Q: The target is a terminase from a viral metagenome: MATDSYTYGLSREEGQRLLVYRRALSAARTLLPHSPATHEVTAALSLALLDLLNLRDERRRDESRHQEEEHVEAMREEASRG

The starting antibody Fv, numbered sequentially along each chain, is: VH: QVQLKESGPGLVAPSQSLSITCTVSGFSLTSYSVNWVRQPPGKGLEWLGMILGNGGTAYNSALKSRLSISKDNSKSQVFLKMNSLHTDDTARYYCARNQTFGLGYWGQGTTLTVSS VL: DIQMTQSPASLSASVGETVTITCRASGNIYNFLAWYQQKQGKSPQLLVYYSDALEDGVPSRFSGSGSGTQYSLKINSLQPEDFGSYYCQHSLGLRLTFGGGTKLEIK

Predicted structure:
């Protein structure tokens, strides 16, 4: 069940939080089909999922920016030779 | 790098209103929830409320009649407003960002003293 | 509304000892519980989330446990830098409630 964050394209932090989220989701699915707390559990899980997805999206944007910066630097080095 | 910083008036008279600003950097307010927490001198932490990325709000039920949380996403600012101040509202006020199942990032806090 | 009762309110212990701080919720919080450390004059810092998951960078001598209405934070081999105040907080739903805190003093 546990997965390496690199294996799924996730940072270490993303991977650890995903594993905890999956535990929480699994517990919710087995415990509360008709509980008065179903709405509160659902809200807490929804907020946690949004935070996790946003953490992943911020990392992807940072990686894309870094790749573009490397491309621009390579183009500048080629131009300076010519 | 995620940072939050509170700023407020420092000293306010009873019955007046409070406005404290949380200025954030390193993340978008449309993506994350920001919470307000206060701590009276020598006492524990008290959650006041939060504003979600989409603008929805939730409040401590004991204080909700006096609280309003809003934000300006383009300025990266979250606002706490509290009406009808009492001396019991004297506290350090923090803003903090959610991070899956907890408040992972906190500002340094700003002190409000309510005194005549 | 779910209330959090934290005990003990204060605790004095020696370096190297193991201490346990407890929180009781007035209703089931389904492991939606976090622990925070606050050193004198500083902002709180998250230690544990979802009852037992350690925040990145927190020493492994800290551990959280519990389920239902009863939760604990354990600090093994207490170090001088561990003194300060500790708070639990439930995060069930969209309303959050802190426990009353525990002041940990090093003898």
């Amino acid at each position: 069940m546990a997965t390496d964050s690199y294996t799924y394209g996730l940072s270490r932090e993303e991977g650890q939080r995903l594993l905890v989220y999956r535990r929480a989701l699994s517990a919710a699915r087995t415990l509360l089909p008709h509980s008065p707390a179903t709405h509160e559990v659902t809200a807490a899980l929804s907020l946690a999922l949004l935070d996790l997805l946003n953490l992943r999206d911020e990392r992807r944007r940072d990686e894309s920016r870094h790749q573009e910066e490397e491309h621009v630097e390579a183009m500048r080095e080629e131009a300076s030779r010519g | 790098q995620v940072q939050l910083k509170e700023s407020g008036p420092g000293l306010v008279a009873p019955s007046q209103s409070l406005s404290i600003t949380c200025t954030v950097s390193g993340f978008s307010l449309t993506s994350y929830s920001v919470n307000w927490v206060r701590q009276p001198p020598g006492k524990g932490l008290e959650w006041l409320g939060m504003i979600l990325g989409n603008g929805g709000t939730a409040y401590n039920s004991a204080l909700k009649s006096r609280l309003s949380i809003s934000k300006d996403n383009s300025k990266s600012q979250v606002f706490l407003k509290m009406n009808s101040l009492h001396t019991d509202d004297t506290a350090r006020y923090y803003c903090a960002r959610n991070q899956t199942f907890g408040l992972g990032y906190w500002g340094q806090g700003t002190t409000l003293t309510v005194s005549s | 509304d779910i209330q959090m009762t934290q005990s003990p309110a204060s605790l004095s212990a020696s370096v190297g000892e193991t201490v346990t701080i407890t929180c009781r919720a007035s209703g089931n919080i389904y492991n939606f519980l976090a622990w925070y450390q606050q050193k004198q004059g500083k902002s709180p810092q998250l230690l544990v989330y979802y009852s037992d998951a350690l925040e990145d960078g927190v020493p492994s001598r800290f551990s959280g446990s519990g389920s239902g209405t009863q939760y604990s934070l354990k600090i093994n081999s207490l170090q001088p830098e561990d003194f300060g105040s500790y708070y639990c907080q439930h995060s069930l739903g969209l309303r959050l409630t802190f426990g009353g805190g525990t002041k940990l003093e090093i003898k």

What is the site like?

A: It is mostly helical, with a hydrophobic patch including Val20, Ala24, Val41 and Leu45, bordered by charged residues such as Arg17, Arg23, Glu40, Asp51 and Asp57. All structures and binding effects here are computed, not measured.

Q: Does the first round, light D52A with light L92F, gain or lose affinity?

A: It loses predicted affinity, so the starting design remains the template, the best so far. Light Asp52 forms a salt bridge with target Arg23, and light Leu92 touches target Glu40 and Val41. The variant cannot be placed confidently, and neither mutation can be blamed alone.

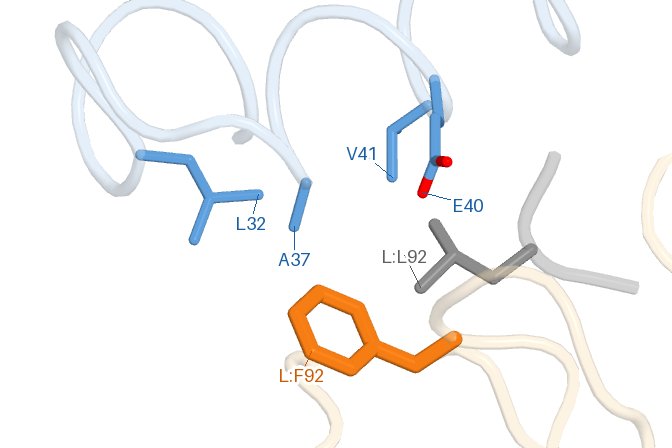
Light L92F, old side chain gray and new orange, with target Leu32, Ala37, Glu40 and Val41 in blue. Only one of the repeated predictions is pictured each time, with dashes for its possible hydrogen bonds; some don't hold up in repeat predictions, and the text doesn't count them.

Q: Does heavy F101T help or hurt?

A: It hurts predicted binding badly. Heavy Phe101 nestles among target Val20, Tyr21, Ala24, Leu45 and Ala48. Small, polar threonine probably cannot fill that hydrophobic hollow, and no reliable pose emerges.

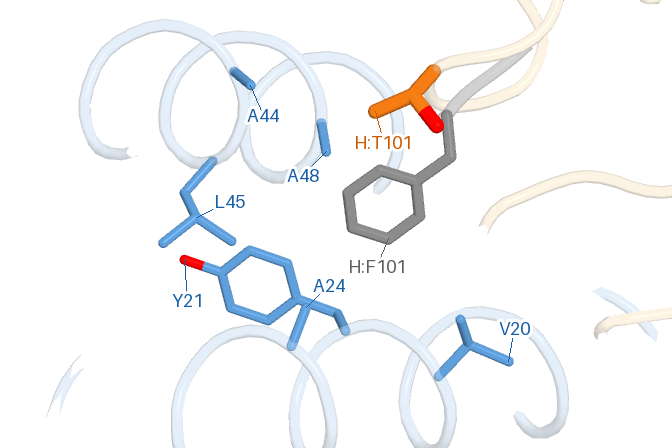
Heavy F101T, overlaid on the template's pose, with target Val20, Tyr21, Ala24, Leu45 and Ala48.

Q: What is the effect of light Y50Q with light L94W?

A: Very unfavourable, by prediction. Light Tyr50 lies against target Val20, Arg23 and Ala24, and light Leu94 against target Ala43. Losing the ring or crowding in tryptophan could be responsible, but the variant's placement is uncertain.

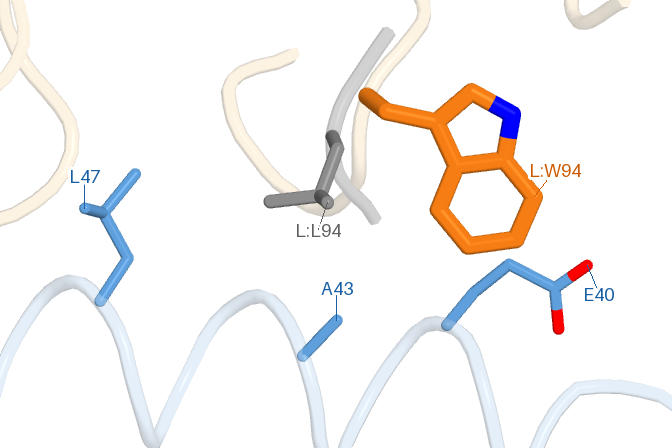
Light L94W, overlaid on the template's pose, with target Glu40, Ala43 and Leu47.

Q: Does light Y49R gain or lose affinity?

A: Neither, in the prediction, so the template stays. Like tyrosine, arginine at this framework position rests on target Arg17 and Val20. That retained packing may explain why the nearby like charge is tolerated.

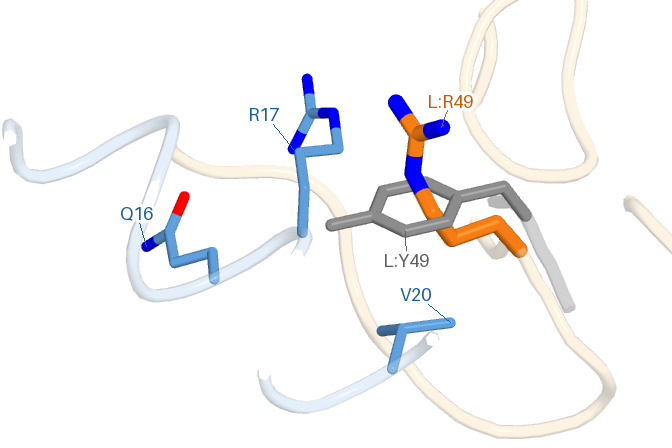
Light Y49R with target Gln16, Arg17 and Val20.

Q: Does light Y50F hurt or help?

A: It hurts modelled binding. The ring still meets target Val20, Arg23 and Ala24, and a backbone hydrogen bond to Arg23 appears. However, light Ala53 leaves target Val20, and heavy Tyr32 loses a hydrogen bond to target Leu55. The contacts do not clearly explain the hydroxyl's value.

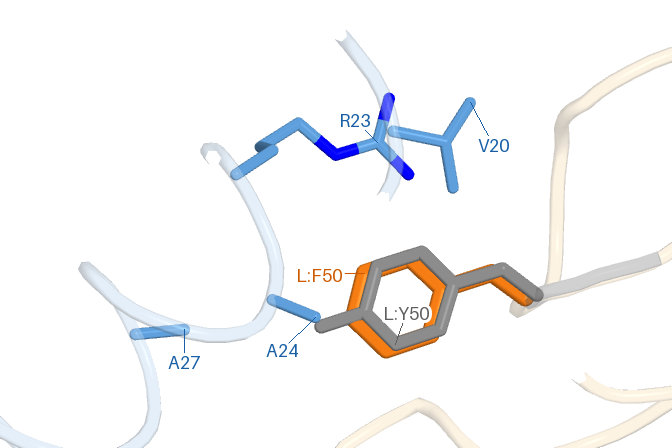
Light Y50F with target Val20, Arg23, Ala24 and Ala27.

Q: How would you characterise light F32Y with light G93R?

A: Strongly unfavourable for predicted binding, with no dependable pose. Light Phe32 covers target Val41, Ala44 and Leu45, while light Gly93 hydrogen-bonds to target Glu40, backbone to backbone. Burying a hydroxyl or adding bulk at such close range might each be costly.

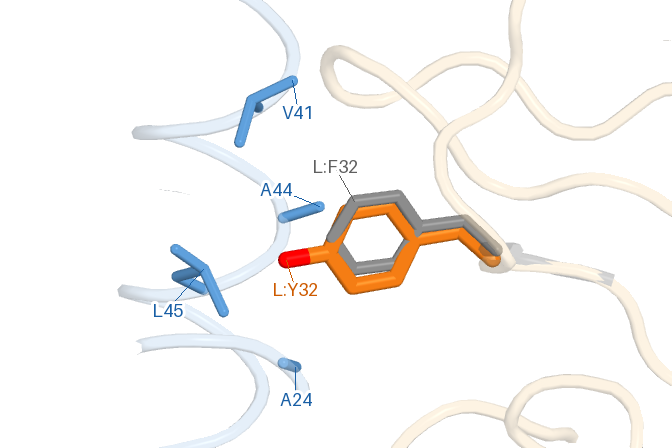
Light F32Y, overlaid on the template's pose, with target Ala24, Val41, Ala44 and Leu45.

Q: Is affinity gained or lost with light Y30M?

A: Predicted affinity is about the same, and tyrosine stays. Methionine keeps the contact with target Val41 and trades Ala37 for Leu31, suggesting that another hydrophobic side chain can serve here.

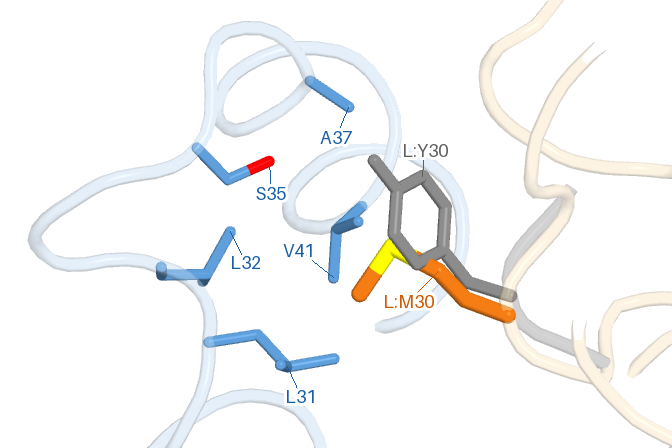
Light Y30M with target Leu31, Ala37 and Val41.

Q: Does heavy S31R help or hurt?

A: It helps predicted binding, and this variant becomes the template. Serine touches target Asn54 and makes a backbone hydrogen bond to it. Arginine keeps both, adding a side-chain hydrogen bond to Asn54 and a salt bridge to target Asp57. These apparently outweigh repulsion from nearby target Arg61.

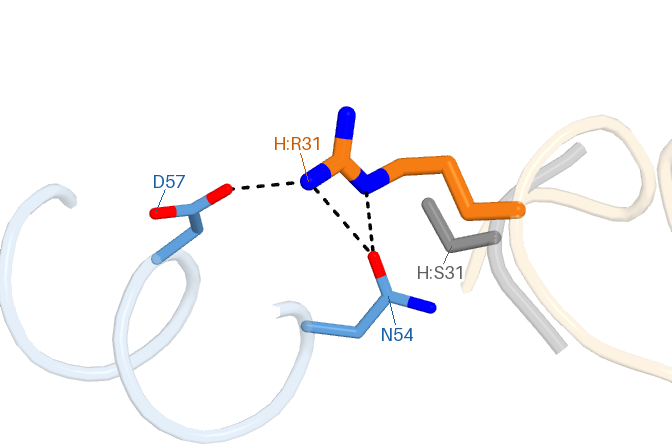
Heavy S31R with target Asn54 and Asp57.

Q: What effect does light Y49D with light L92Q have?

A: A very unfavourable one on computed binding. Aspartate gives up tyrosine's packing against target Arg17 and Val20 and its hydrogen bond, in this template, to Gln16. Glutamine keeps target Glu40 but loses Val41. Both shed hydrophobic contact, so either may contribute.

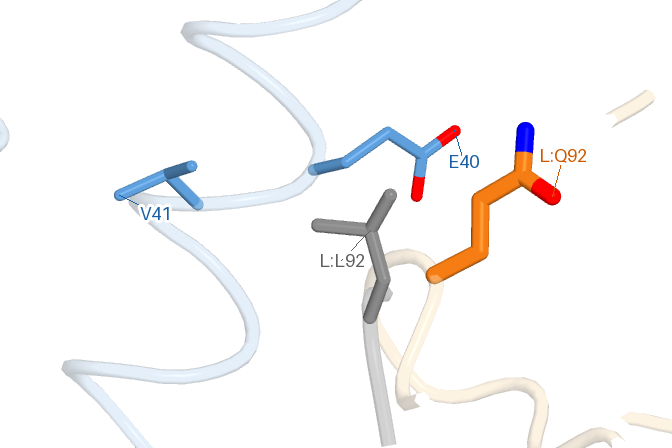
Light L92Q with target Glu40 and Val41.

Q: Does heavy R31S with light Y49S gain or lose affinity?

A: It loses a great deal of predicted affinity. Heavy Ser31 lacks the bridge to target Asp57, and light Ser49 no longer holds target Gln16, Arg17 or Val20. Serine seems too short in both places, though this round cannot separate the costs.

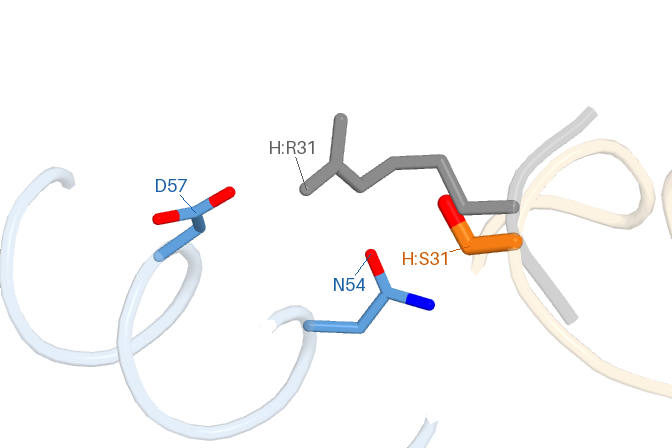
Heavy R31S with target Asn54 and Asp57.

Q: Do heavy A58N and heavy N98H together hurt or help?

A: They help, by prediction, and both enter the template. Heavy Asn98 only grazes target Leu47 and Asp51, whereas histidine, with its polar ring, leans on Leu47 and hydrogen-bonds to Asp51. Heavy position 58 makes no lasting contact before or after. Histidine is the likelier contributor, but no variant isolates it.

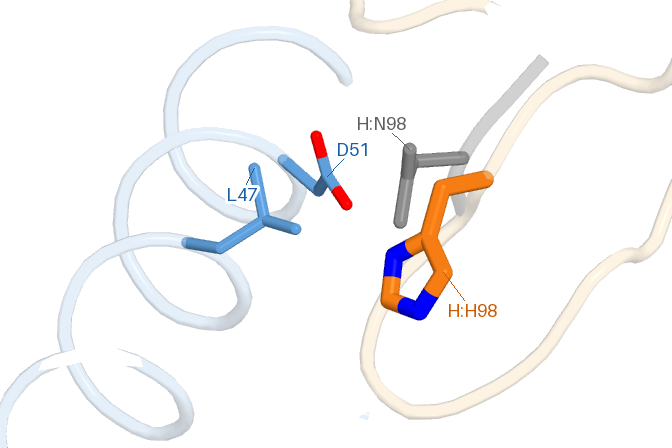
Heavy N98H with target Leu47 and Asp51.

Q: How does heavy Q99S with light Y30G affect binding?

A: Very unfavourably, in the prediction. Heavy Ser99 hydrogen-bonds to target Arg17 but loses glutamine's packing there and its bond to the target Asp51 backbone. Light Tyr30 by now touches target Leu31, Ala37 and Val41 and hydrogen-bonds to Ser35, all of which glycine forfeits. Either loss could matter.

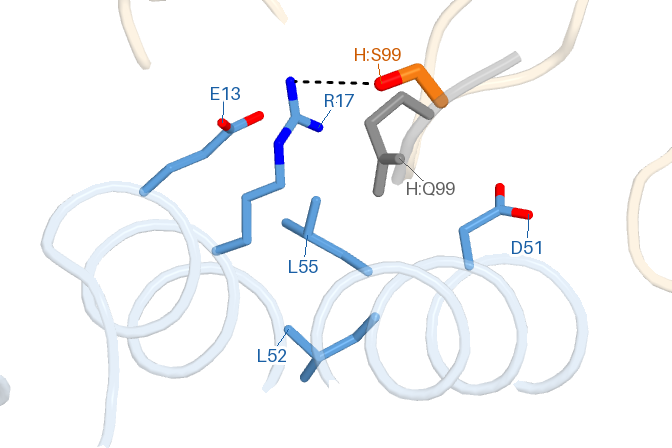
Heavy Q99S with target Glu13, Arg17 and Asp51.

Q: Does affinity rise or fall with heavy L52K and heavy G56D?

A: Computed affinity is about level, so neither is kept. Heavy Leu52 merely brushes target Leu47, and heavy Gly56 has no steady contact. Neither new charge finds a target partner, which probably explains the indifference.

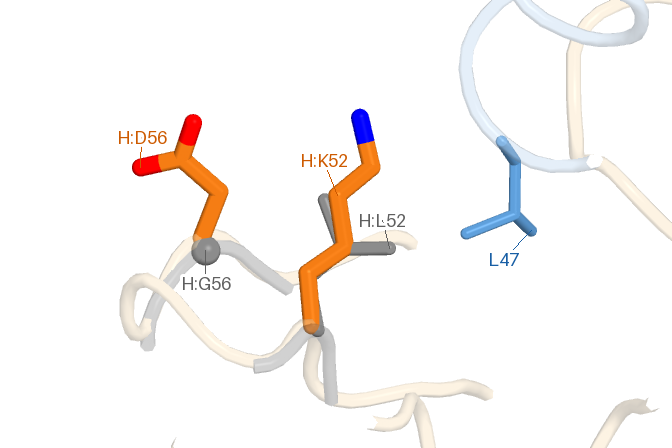
Heavy L52K and heavy G56D with target Leu47.

Q: Does heavy R31S alone help or hurt?

A: It hurts predicted binding severely, leaving no trustworthy pose. Serine cannot reproduce arginine's salt bridge to target Asp57. This suggests the same reversion may account for much of the earlier loss alongside light Y49S.

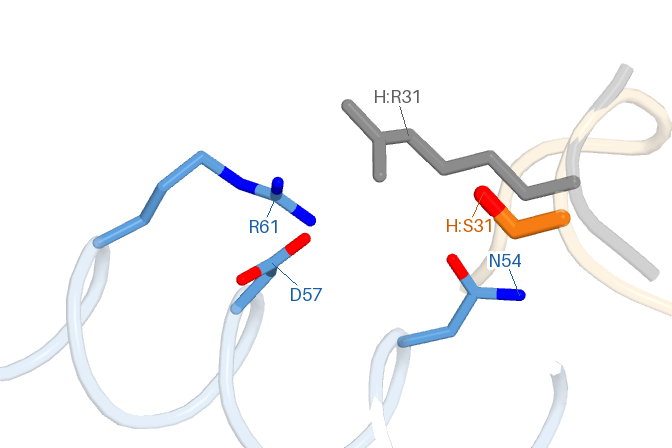
Heavy R31S, overlaid on the template's pose, with target Asn54, Asp57 and Arg61.

Q: And the effect of heavy R31Y?

A: Unfavourable: modelled binding suffers. Tyrosine retains the packing and backbone hydrogen bond with target Asn54, but loses the side-chain bond and the bridge to Asp57. Bulk apparently cannot replace arginine's charge and hydrogen bonding.

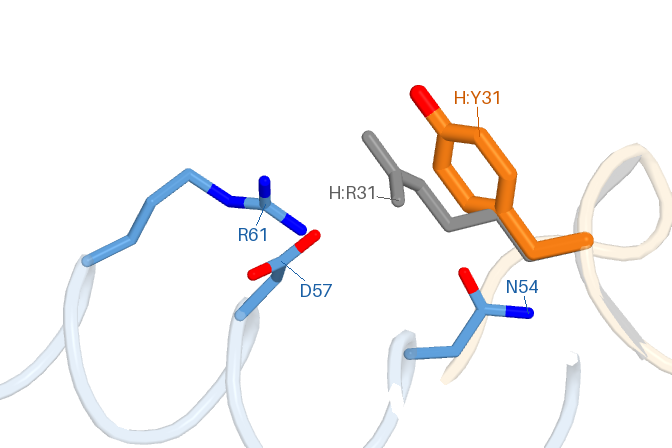
Heavy R31Y with target Asn54, Asp57 and Arg61.

Q: Does light Y30F lose or gain affinity?

A: Neither is predicted, and the template stands. Phenylalanine still covers target Leu31, Ala37 and Val41, and touches Ser35 instead of hydrogen-bonding to it. As with methionine, packing seems sufficient.

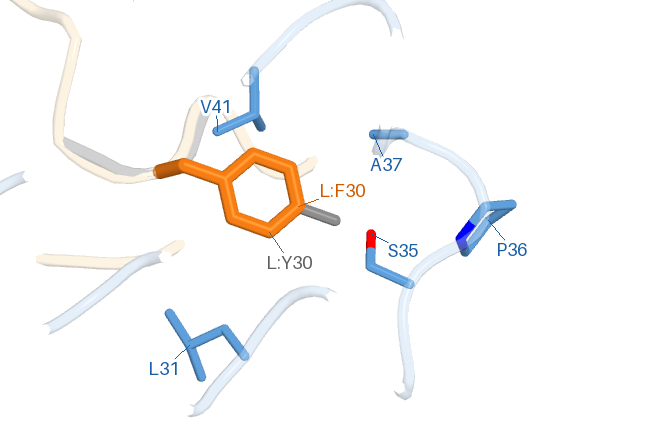
Light Y30F with target Leu31, Ser35, Ala37 and Val41.

Q: Which design is best overall?

A: The one carrying heavy S31R, A58N and N98H. It is predicted to bind far better than the start, with moderate confidence in its interface: VH: QVQLKESGPGLVAPSQSLSITCTVSGFSLTRYSVNWVRQPPGKGLEWLGMILGNGGTNYNSALKSRLSISKDNSKSQVFLKMNSLHTDDTARYYCARHQTFGLGYWGQGTTLTVSS VL: DIQMTQSPASLSASVGETVTITCRASGNIYNFLAWYQQKQGKSPQLLVYYSDALEDGVPSRFSGSGSGTQYSLKINSLQPEDFGSYYCQHSLGLRLTFGGGTKLEIK

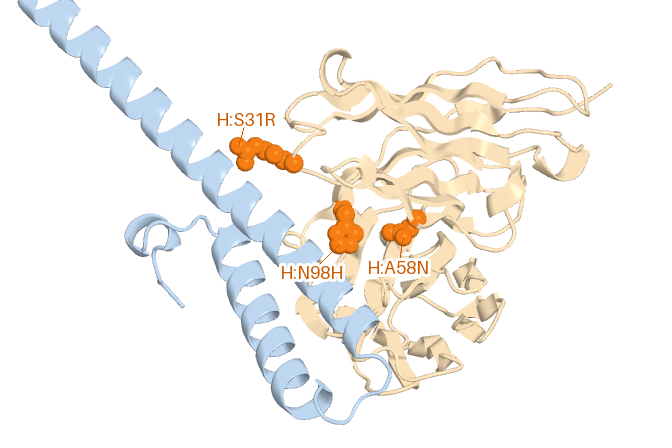
The final complex, target pale blue and binder pale orange, with side chains changed from the start as orange spheres.

Q: What does this target want from a binder?

A: The predictions favour an aromatic core with polar partners around it. Heavy Phe101 fills the hydrophobic hollow, flanked by light Phe32 and light Tyr50, where tyrosine beats phenylalanine. At the edge, they favour arginine at heavy 31 for target Asn54 and Asp57, and probably histidine at heavy 98 for target Leu47 and Asp51. Heavy Gln99 and Thr100 hydrogen-bond to target Arg17 and Asp51, while light Asp52 and Glu55 pair with target Arg23 and Arg17.

Light 30 accepts tyrosine, phenylalanine or methionine, and light 49 tyrosine or arginine, all long enough to pack. The predictions argue against shrinking heavy Phe101 or removing heavy Arg31 and, less certainly because the mutations come paired, against shortening light 30 or 49 or enlarging light 92 to 94. Charges added without a target partner bring no predicted benefit.